# Fitting a nanobody to the helix and strand of a DUF960 protein

A surface that mixes charged and oily side chains poses a problem for any binder. Covering hydrophobic groups is generally favorable, but stripping water from the charges beside them is costly unless they find new partners. The site considered here, on a DUF960 domain-containing protein from Clostridium, is such a surface, with glutamates and lysines lying among leucine, methionine and tyrosine.

The target sequence is: MVSRQVNEIVPVEIQILMWNMIDELKLKIELDYLQIFRLKKKEDKVIIEHEQEVPPYKEQYELHEDNISIEHDIKIYVIDSIDYSTMILSSEY

The starting binder, a nanobody (VHH), is: QLQLVESGGGLVQAGGSMRLSCAASRNVDIYWMGWHRQAPGKQRELVAKINELISSYADSVKGRFTISRDNTKNTVYLQMNSLKVEDTAVYYCAAKLPGGLIDYWGQGTQVTVSS

Predicted complex (target, then binder):
Amino acid sequence: MVSRQVNEIVPVEIQILMWNMIDELKLKIELDYLQIFRLKKKEDKVIIEHEQEVPPYKEQYELHEDNISIEHDIKIYVIDSIDYSTMILSSEY
Amino acid sequence: QLQLVESGGGLVQAGGSMRLSCAASRNVDIYWMGWHRQAPGKQRELVAKINELISSYADSVKGRFTISRDNTKNTVYLQMNSLKVEDTAVYYCAAKLPGGLIDYWGQGTQVTVSS
């Protein structure tokens, strides 16, 4: 599930990337309940940081697609439950 | 089968630049493409990776190395600037399908940085 606020401000391409990053991480290590994403605007680039606390993981990616942008920095939580995962802004937690 | 051939390695002085190329035998749009390196006596380590939309770098090379791709030529590049002696290694091109293990490796190209 994706919150209305995430849908309004996060481009769908970046939403898909964040889900894919979680799926890729699941193949490497045990997933934490909470996945943390930080989207950073840096000049003409978008930086996507993906982090979990336990076990520790943090990786930074550069988006090289010019027509995908964000207006400001955004912190996003993906919260896992038994039946589904929910993508929200950190301010909605 | 996908074949990967590296080129562009050689001897360079510290502070210099070098560009590595990795030619793929077929289209690689759906792959994670990457460069790994192995220095003598060390384990092979990821240097940089790129897919259709995003790229990522090892901390030791951020700001100095740039990975890029030309899908019309099925080729991936590693531009290496401000080279250091510790960058000396055999550099390997690799390709991996999303969600999978690394499926394909090149034979490697030697990069030697002299002081």

Every structure and binding outcome here comes from computation rather than experiment. Residues are numbered sequentially along each chain, not by an antibody scheme, and CDR1, CDR2 and CDR3 are the nanobody's variable loops. Each trial makes substitutions in the working design, the best binder so far, and they carry forward only if the variant is predicted to outperform it.

## CDR2 along the target strand

The first trial changes binder Ser55 to Arg. This CDR2 serine makes a backbone-to-backbone hydrogen bond with target Glu62. Should the variant bind worse than the starting design?

No, it is predicted to bind far better. Arg55 keeps the backbone bond, forms a salt bridge with target Glu62, and lies against both that residue and target His64. The charge pairing and added packing probably outweigh the nearby positive charge of target Lys45. Elsewhere, binder Glu52 gains a backbone hydrogen bond to target His64 while binder Leu53 and Ile54 lose similar ones, and binder Lys49 loses its salt bridge to target Glu59. Arg55 joins the working design.

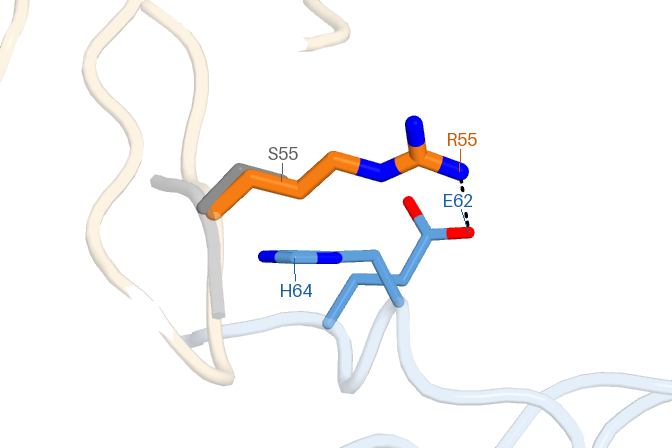
Ser55 to Arg beside target Glu62 and His64, with the old side chain gray, the new one orange and target residues blue. In every panel, a dashed line is a polar contact in that particular model; a bond that most other predictions lack is treated as absent in the text.

Next comes Ile54 to Tyr. The isoleucine nestles among target Leu17, Tyr61, Glu62 and Leu63, between helix and strand. Does this version have improved binding?

No, predicted binding declines sharply. The variant cannot be placed reliably on the target, so its contacts are unknown. A reasonable inference is that tyrosine's long, rigid ring does not fit a space suited to isoleucine.

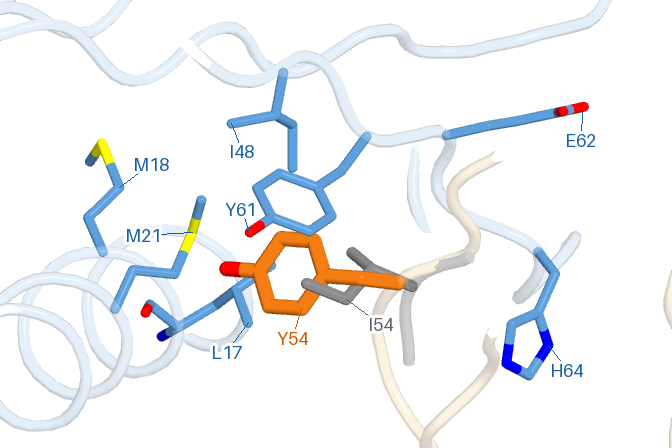
Ile54 to Tyr, overlaid on the earlier pose, among target Leu17, Met21, Ile48 and Tyr61.

The following trial combines Arg55 to Asn with Tyr57 to Lys. The arginine pairs with target Glu62, which the tyrosine only grazes. What is the verdict?

Strongly detrimental in the prediction, with no dependable binding geometry. Asparagine is short and neutral and cannot preserve the salt bridge, though the lysine may share the blame.

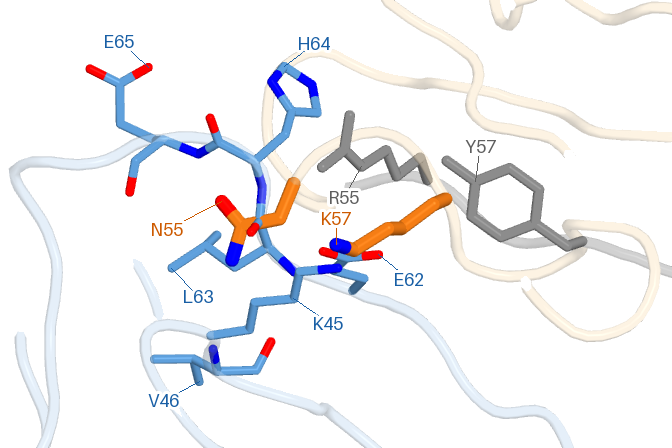
Arg55 to Asn and Tyr57 to Lys, overlaid on the earlier pose, near target Lys45, Glu62 and His64.

## CDR2 and CDR3 across the site

Now take Ile50 to Leu with Gly99 to Trp. The CDR2 isoleucine rests against target His64, and the CDR3 glycine just brushes target Leu27 on the helix. Is this variant worth synthesizing for tighter binding?

No, it is expected to bind far worse, and no convincing complex emerges. Leucine branches differently from isoleucine, while tryptophan adds bulk and restricts a flexible backbone. Either could spoil the fit.

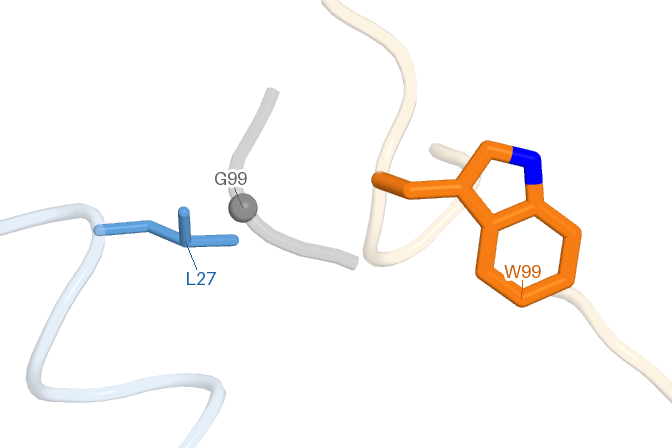
Gly99 to Trp, overlaid on the earlier pose, beside target Leu27.

Another trial pairs Leu53 to Tyr with Gly99 to Thr. The leucine contacts target Leu17 and Glu65, and its backbone bonds to that of target His64. The glycine has only its glancing contact with target Leu27. Do we lose affinity?

Yes, predicted affinity falls steeply, and the binder's placement becomes uncertain. Tyrosine might crowd the backbone pairing, or threonine might distort CDR3, but the trial cannot separate these effects.

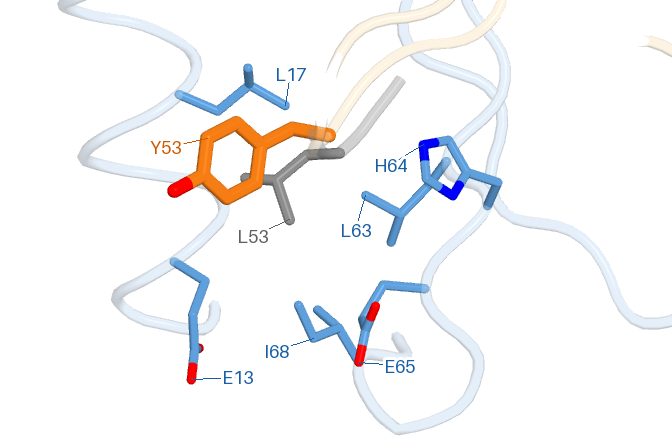
Leu53 to Tyr, overlaid on the earlier pose, near target Glu13, Leu17, His64 and Glu65.

Consider Ile50 to Leu with Gly99 to Phe, again replacing the residues that meet target His64 and Leu27. Does this leave binding better or worse?

Much worse, by computation, with no trustworthy contacts to inspect. Every replacement of binder Gly99 so far fares badly, which would fit a need for glycine's small size or flexibility. Each comes with a CDR2 substitution, however, so that need is unproven.

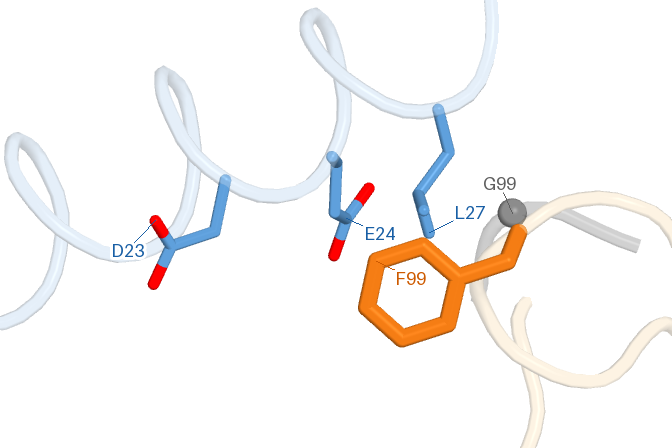
Gly99 to Phe, overlaid on the earlier pose, beside target Asp23, Glu24 and Leu27.

Leu53 to Tyr now accompanies Arg55 to Thr. The leucine sits against target Leu17 and Glu65, and the arginine against target Glu62 and His64. Should this variant bind worse than the working design?

Yes, it is predicted to be far worse, and its orientation is unresolved. Both positions pair with the target's backbone, which a bulky ring or a branched threonine could disturb. Threonine also lacks the charge for a salt bridge.

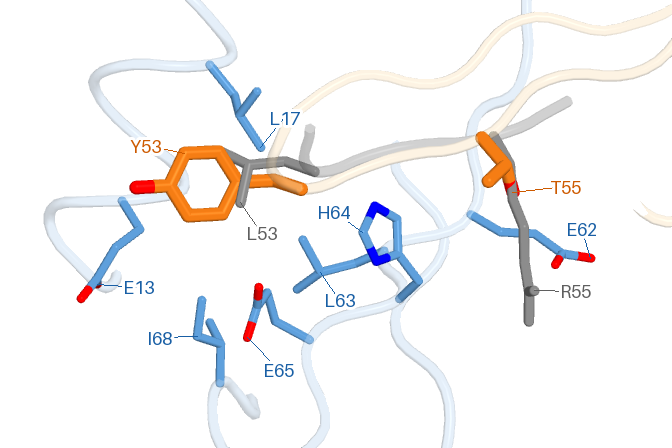
Leu53 to Tyr and Arg55 to Thr with target Leu17, Glu62, His64 and Glu65.

Ile54 to Asn is tried alone, at the position touching target Leu17, Tyr61, Glu62 and Leu63. Does binding improve?

No, modelled binding drops a long way, and no reliable complex is found. Asparagine is close to isoleucine in size, so polarity is the likelier trouble. Its amide would give up water to enter largely oily surroundings.

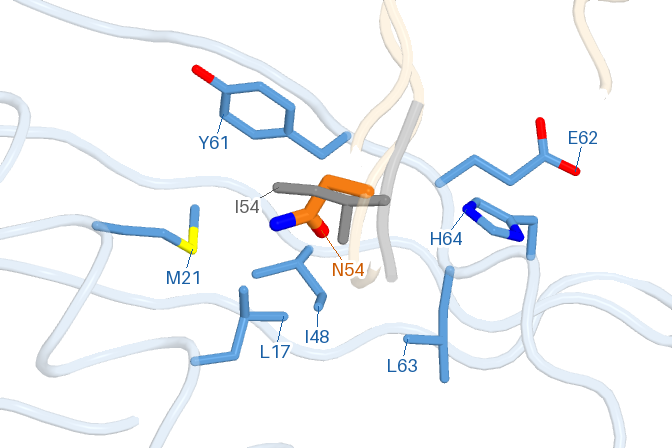
Ile54 to Asn, overlaid on the earlier pose, among target Leu17, Met21, Tyr61 and Leu63.

The next pair is Arg55 to His and Ser56 to Val. The arginine bridges to target Glu62, and the serine leans on target Tyr61. What is the verdict on these?

Heavily detrimental to predicted binding, with no settled structure to explain why. Histidine is shorter than arginine and mostly uncharged at neutral pH, so it is probably a poorer partner for glutamate. Valine's branching may add a penalty of its own.

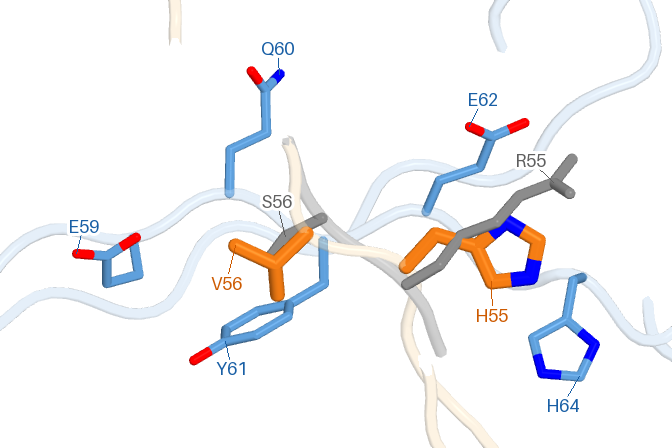
Arg55 to His and Ser56 to Val, overlaid on the earlier pose, along target Glu59, Tyr61 and Glu62.

## CDR1 facing the helix

Tyr31 to Trp alters a CDR1 residue that has no consistent contact with the target. Is it worth making if the goal is tighter binding?

Probably not, since predicted binding looks about unchanged. The larger ring does reach target Asn20 and Glu24, but touching these polar side chains may only repay the cost of displacing their water. The working design keeps Tyr31.

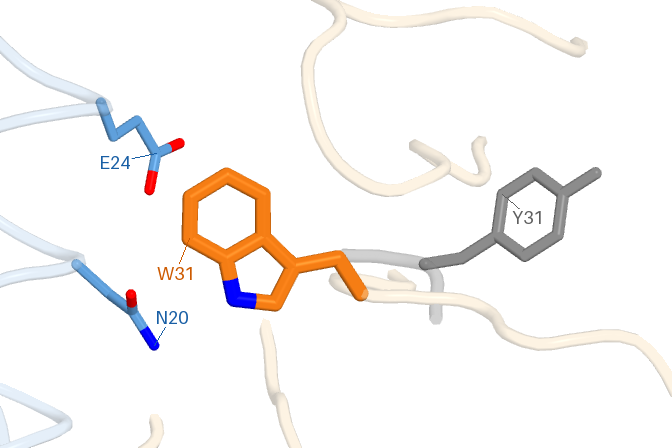
Tyr31 to Trp beside target Asn20 and Glu24.

## The CDR2 face

Suppose Ile50 to Tyr is combined with Arg55 to Tyr. Both original residues lie against target His64, and the arginine also pairs with target Glu62. Does this cost affinity?

Yes, computed affinity falls greatly, and the model gives no clear arrangement. The rings may crowd the target histidine, and neither supplies a positive charge for the glutamate.

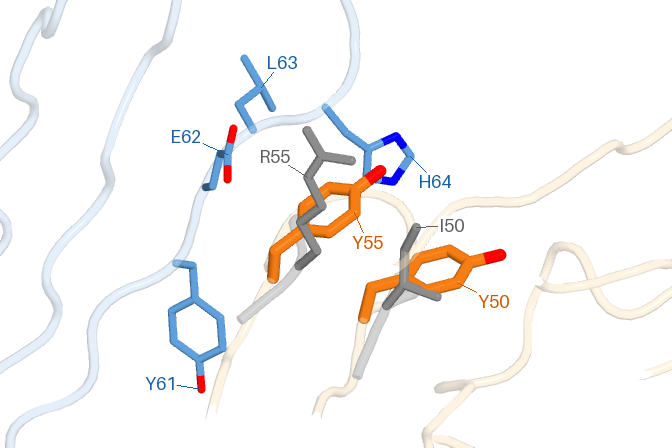
Ile50 to Tyr and Arg55 to Tyr, overlaid on the earlier pose, near target Glu62 and His64.

Lys49 to Gly comes with Ile54 to Glu. The lysine lies near the like charge of target Lys28, while the isoleucine occupies the patch around target Leu17 and Tyr61. Is binding better or worse?

Far worse in the model, which cannot position the binder with confidence. Any relief from removing the lysine is plausibly overwhelmed by putting a carboxylate in a hydrophobic patch, although glycine could also loosen the binder's structure.

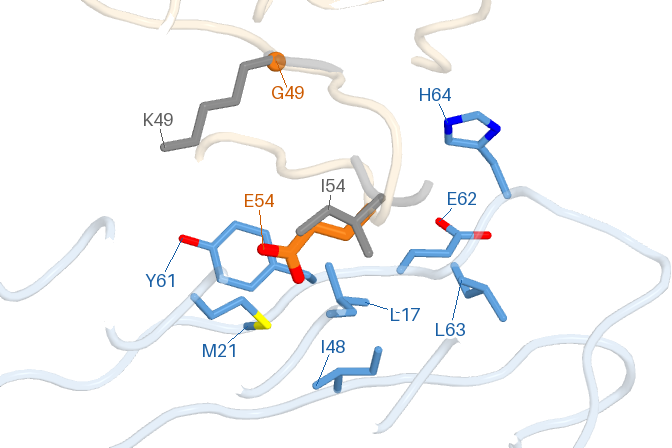
Lys49 to Gly and Ile54 to Glu, overlaid on the earlier pose, with target Leu17, Met21 and Tyr61.

Ile54 to Pro and Arg55 to Leu alter that same hydrophobic contact and the adjoining salt bridge to target Glu62. Should we expect weaker binding?

Yes, much weaker binding is predicted, without a credible bound structure. Proline may bend the backbone away from its pairing with the target, and leucine cannot replace arginine's charge.

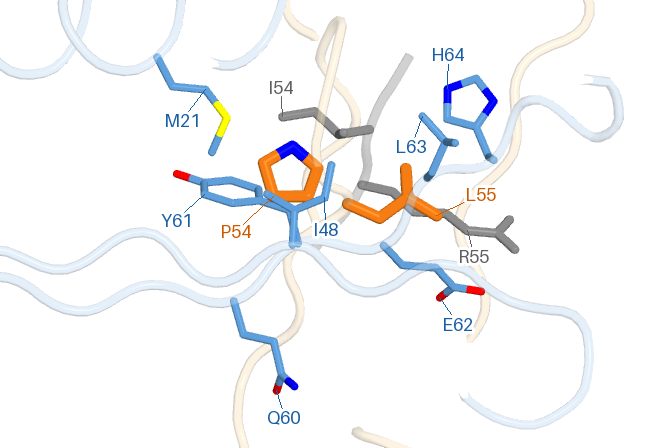
Ile54 to Pro and Arg55 to Leu, overlaid on the earlier pose, near target Met21, Tyr61, Glu62 and His64.

Next are Ile54 to Gly and Ser56 to Thr. Both original residues touch target Tyr61, and the isoleucine also reaches target Leu17, Glu62 and Leu63. Is this an improvement?

No, computed binding declines severely, and the new contacts cannot be assigned. Glycine presumably leaves a gap where isoleucine sits, while threonine's share in the result is unknown.

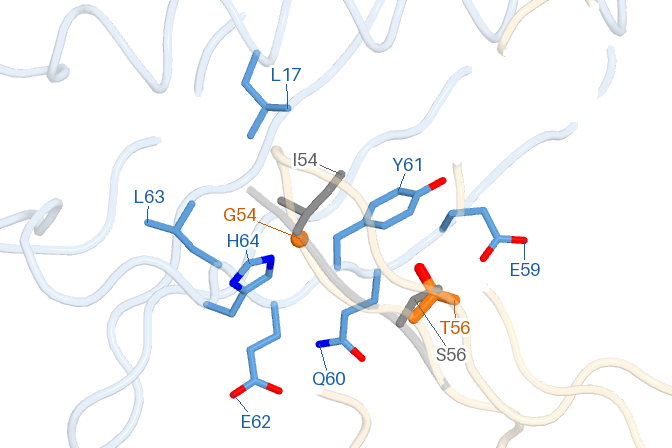
Ile54 to Gly and Ser56 to Thr, overlaid on the earlier pose, near target Leu17, Glu59 and Tyr61.

Leu53 to Ile with Ile54 to Thr changes neighbors that both press against target Leu17. What is the verdict here?

Very detrimental, according to the prediction, and the binding mode is left in doubt. These modest-looking substitutions move a branch point and introduce a hydroxyl. The result suggests that the patch is sensitive to shape, polarity or both.

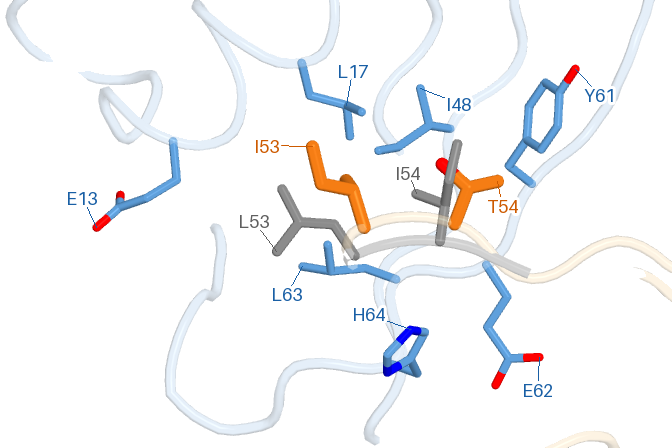
Leu53 to Ile and Ile54 to Thr, overlaid on the earlier pose, among target Glu13, Leu17, Tyr61 and Leu63.

## The polar borders of the site

This trial makes Glu52 to Tyr and Ser56 to Lys, both in CDR2. The glutamate's backbone hydrogen-bonds to target His64, and the serine rests on target Tyr61. Is the variant worth synthesizing?

Likely so, because it is predicted to bind better. Tyr52 trades the histidine contact for a hydrogen bond to target Asn20. Lys56 stays against target Tyr61, forms a salt bridge with target Glu59 and hydrogen-bonds to the backbone of target Gln60. Binder Leu53 gains contact with target Glu13 and Leu63 and recovers a backbone hydrogen bond to target His64, while binder Ile54 loses touch with target Leu63.

Removing a negative charge and adding a positive one probably suits this glutamate-rich surface, though neither substitution can be credited alone. Both join Arg55 in the working design.

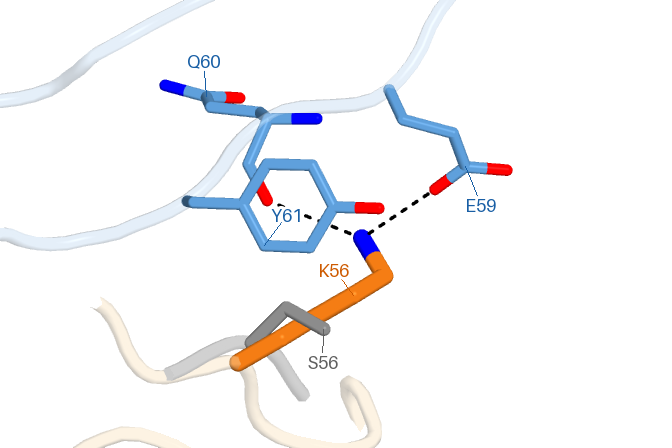
Ser56 to Lys beside target Glu59, Gln60 and Tyr61.

Tyr31 to Trp in CDR1 is now paired with Lys96 to Glu in CDR3. Neither original residue maintains a contact with the target. If we make both, do we lose affinity?

No, predicted affinity rises, and both are kept. Trp31 lies across target Asn20, Met21 and Glu24. Glu96 forms a salt bridge with target Lys28, despite the like charge of target Glu24 nearby. That target glutamate gains a hydrogen bond from the backbone of binder Gly99, but loses one from binder Trp32 along with its contact with binder Pro98.

Since Trp31 alone makes little difference in the earlier trial, the charge reversal is a plausible source of the gain. The background has changed, however, and the tryptophan now reaches the methionine, so both may contribute.

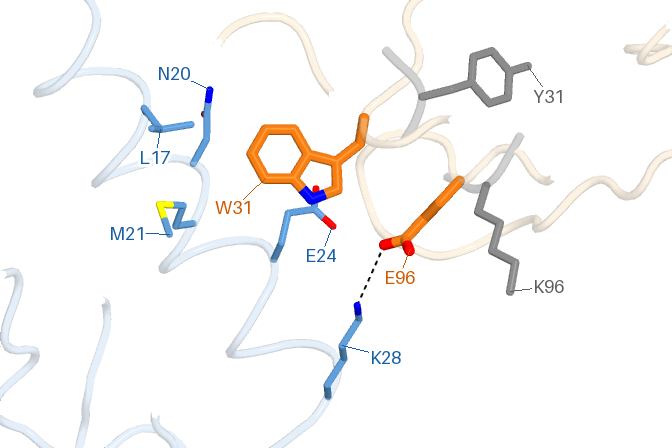
Tyr31 to Trp and Lys96 to Glu with target Asn20, Met21, Glu24 and Lys28.

## The whole interface

The best design overall carries Tyr31 to Trp, Glu52 to Tyr, Ser55 to Arg, Ser56 to Lys and Lys96 to Glu. It is predicted to bind far better than the start, and its interface is modelled with confidence.

Its sequence is: QLQLVESGGGLVQAGGSMRLSCAASRNVDIWWMGWHRQAPGKQRELVAKINYLIRKYADSVKGRFTISRDNTKNTVYLQMNSLKVEDTAVYYCAAELPGGLIDYWGQGTQVTVSS

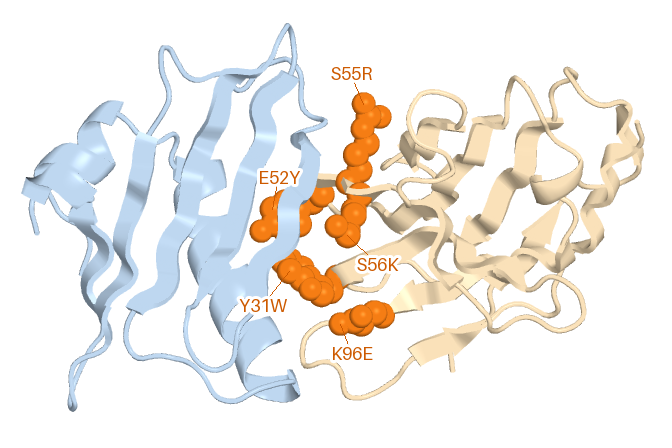
The final complex, with the target pale blue, the binder pale orange and side chains that differ from the start as orange spheres.

The predictions favor an interface carried by CDR2, with the backbone at binder positions 53 and 55 paired to target His64 and Glu62. Binder Leu53 and Ile54 supply aliphatic side chains for the patch around target Leu17. Position 54 appears to need both the size and the oiliness of isoleucine, since tyrosine and asparagine each do badly alone.

Around that center, the predictions favor complementary charges. The clearest case is binder Arg55, long and positive, opposite target Glu62. Binder Lys56 opposite target Glu59, binder Glu96 opposite target Lys28, and the binder's aromatic Tyr52 and Trp31 against the helix are supported only as parts of pairs.

The things to avoid are polar, charged or oversized side chains at binder position 54, glycine or proline there, and loss of the arginine at 55. Keeping binder Ile50, Leu53 and Gly99 is also prudent, although the evidence against replacing them comes only from combined substitutions.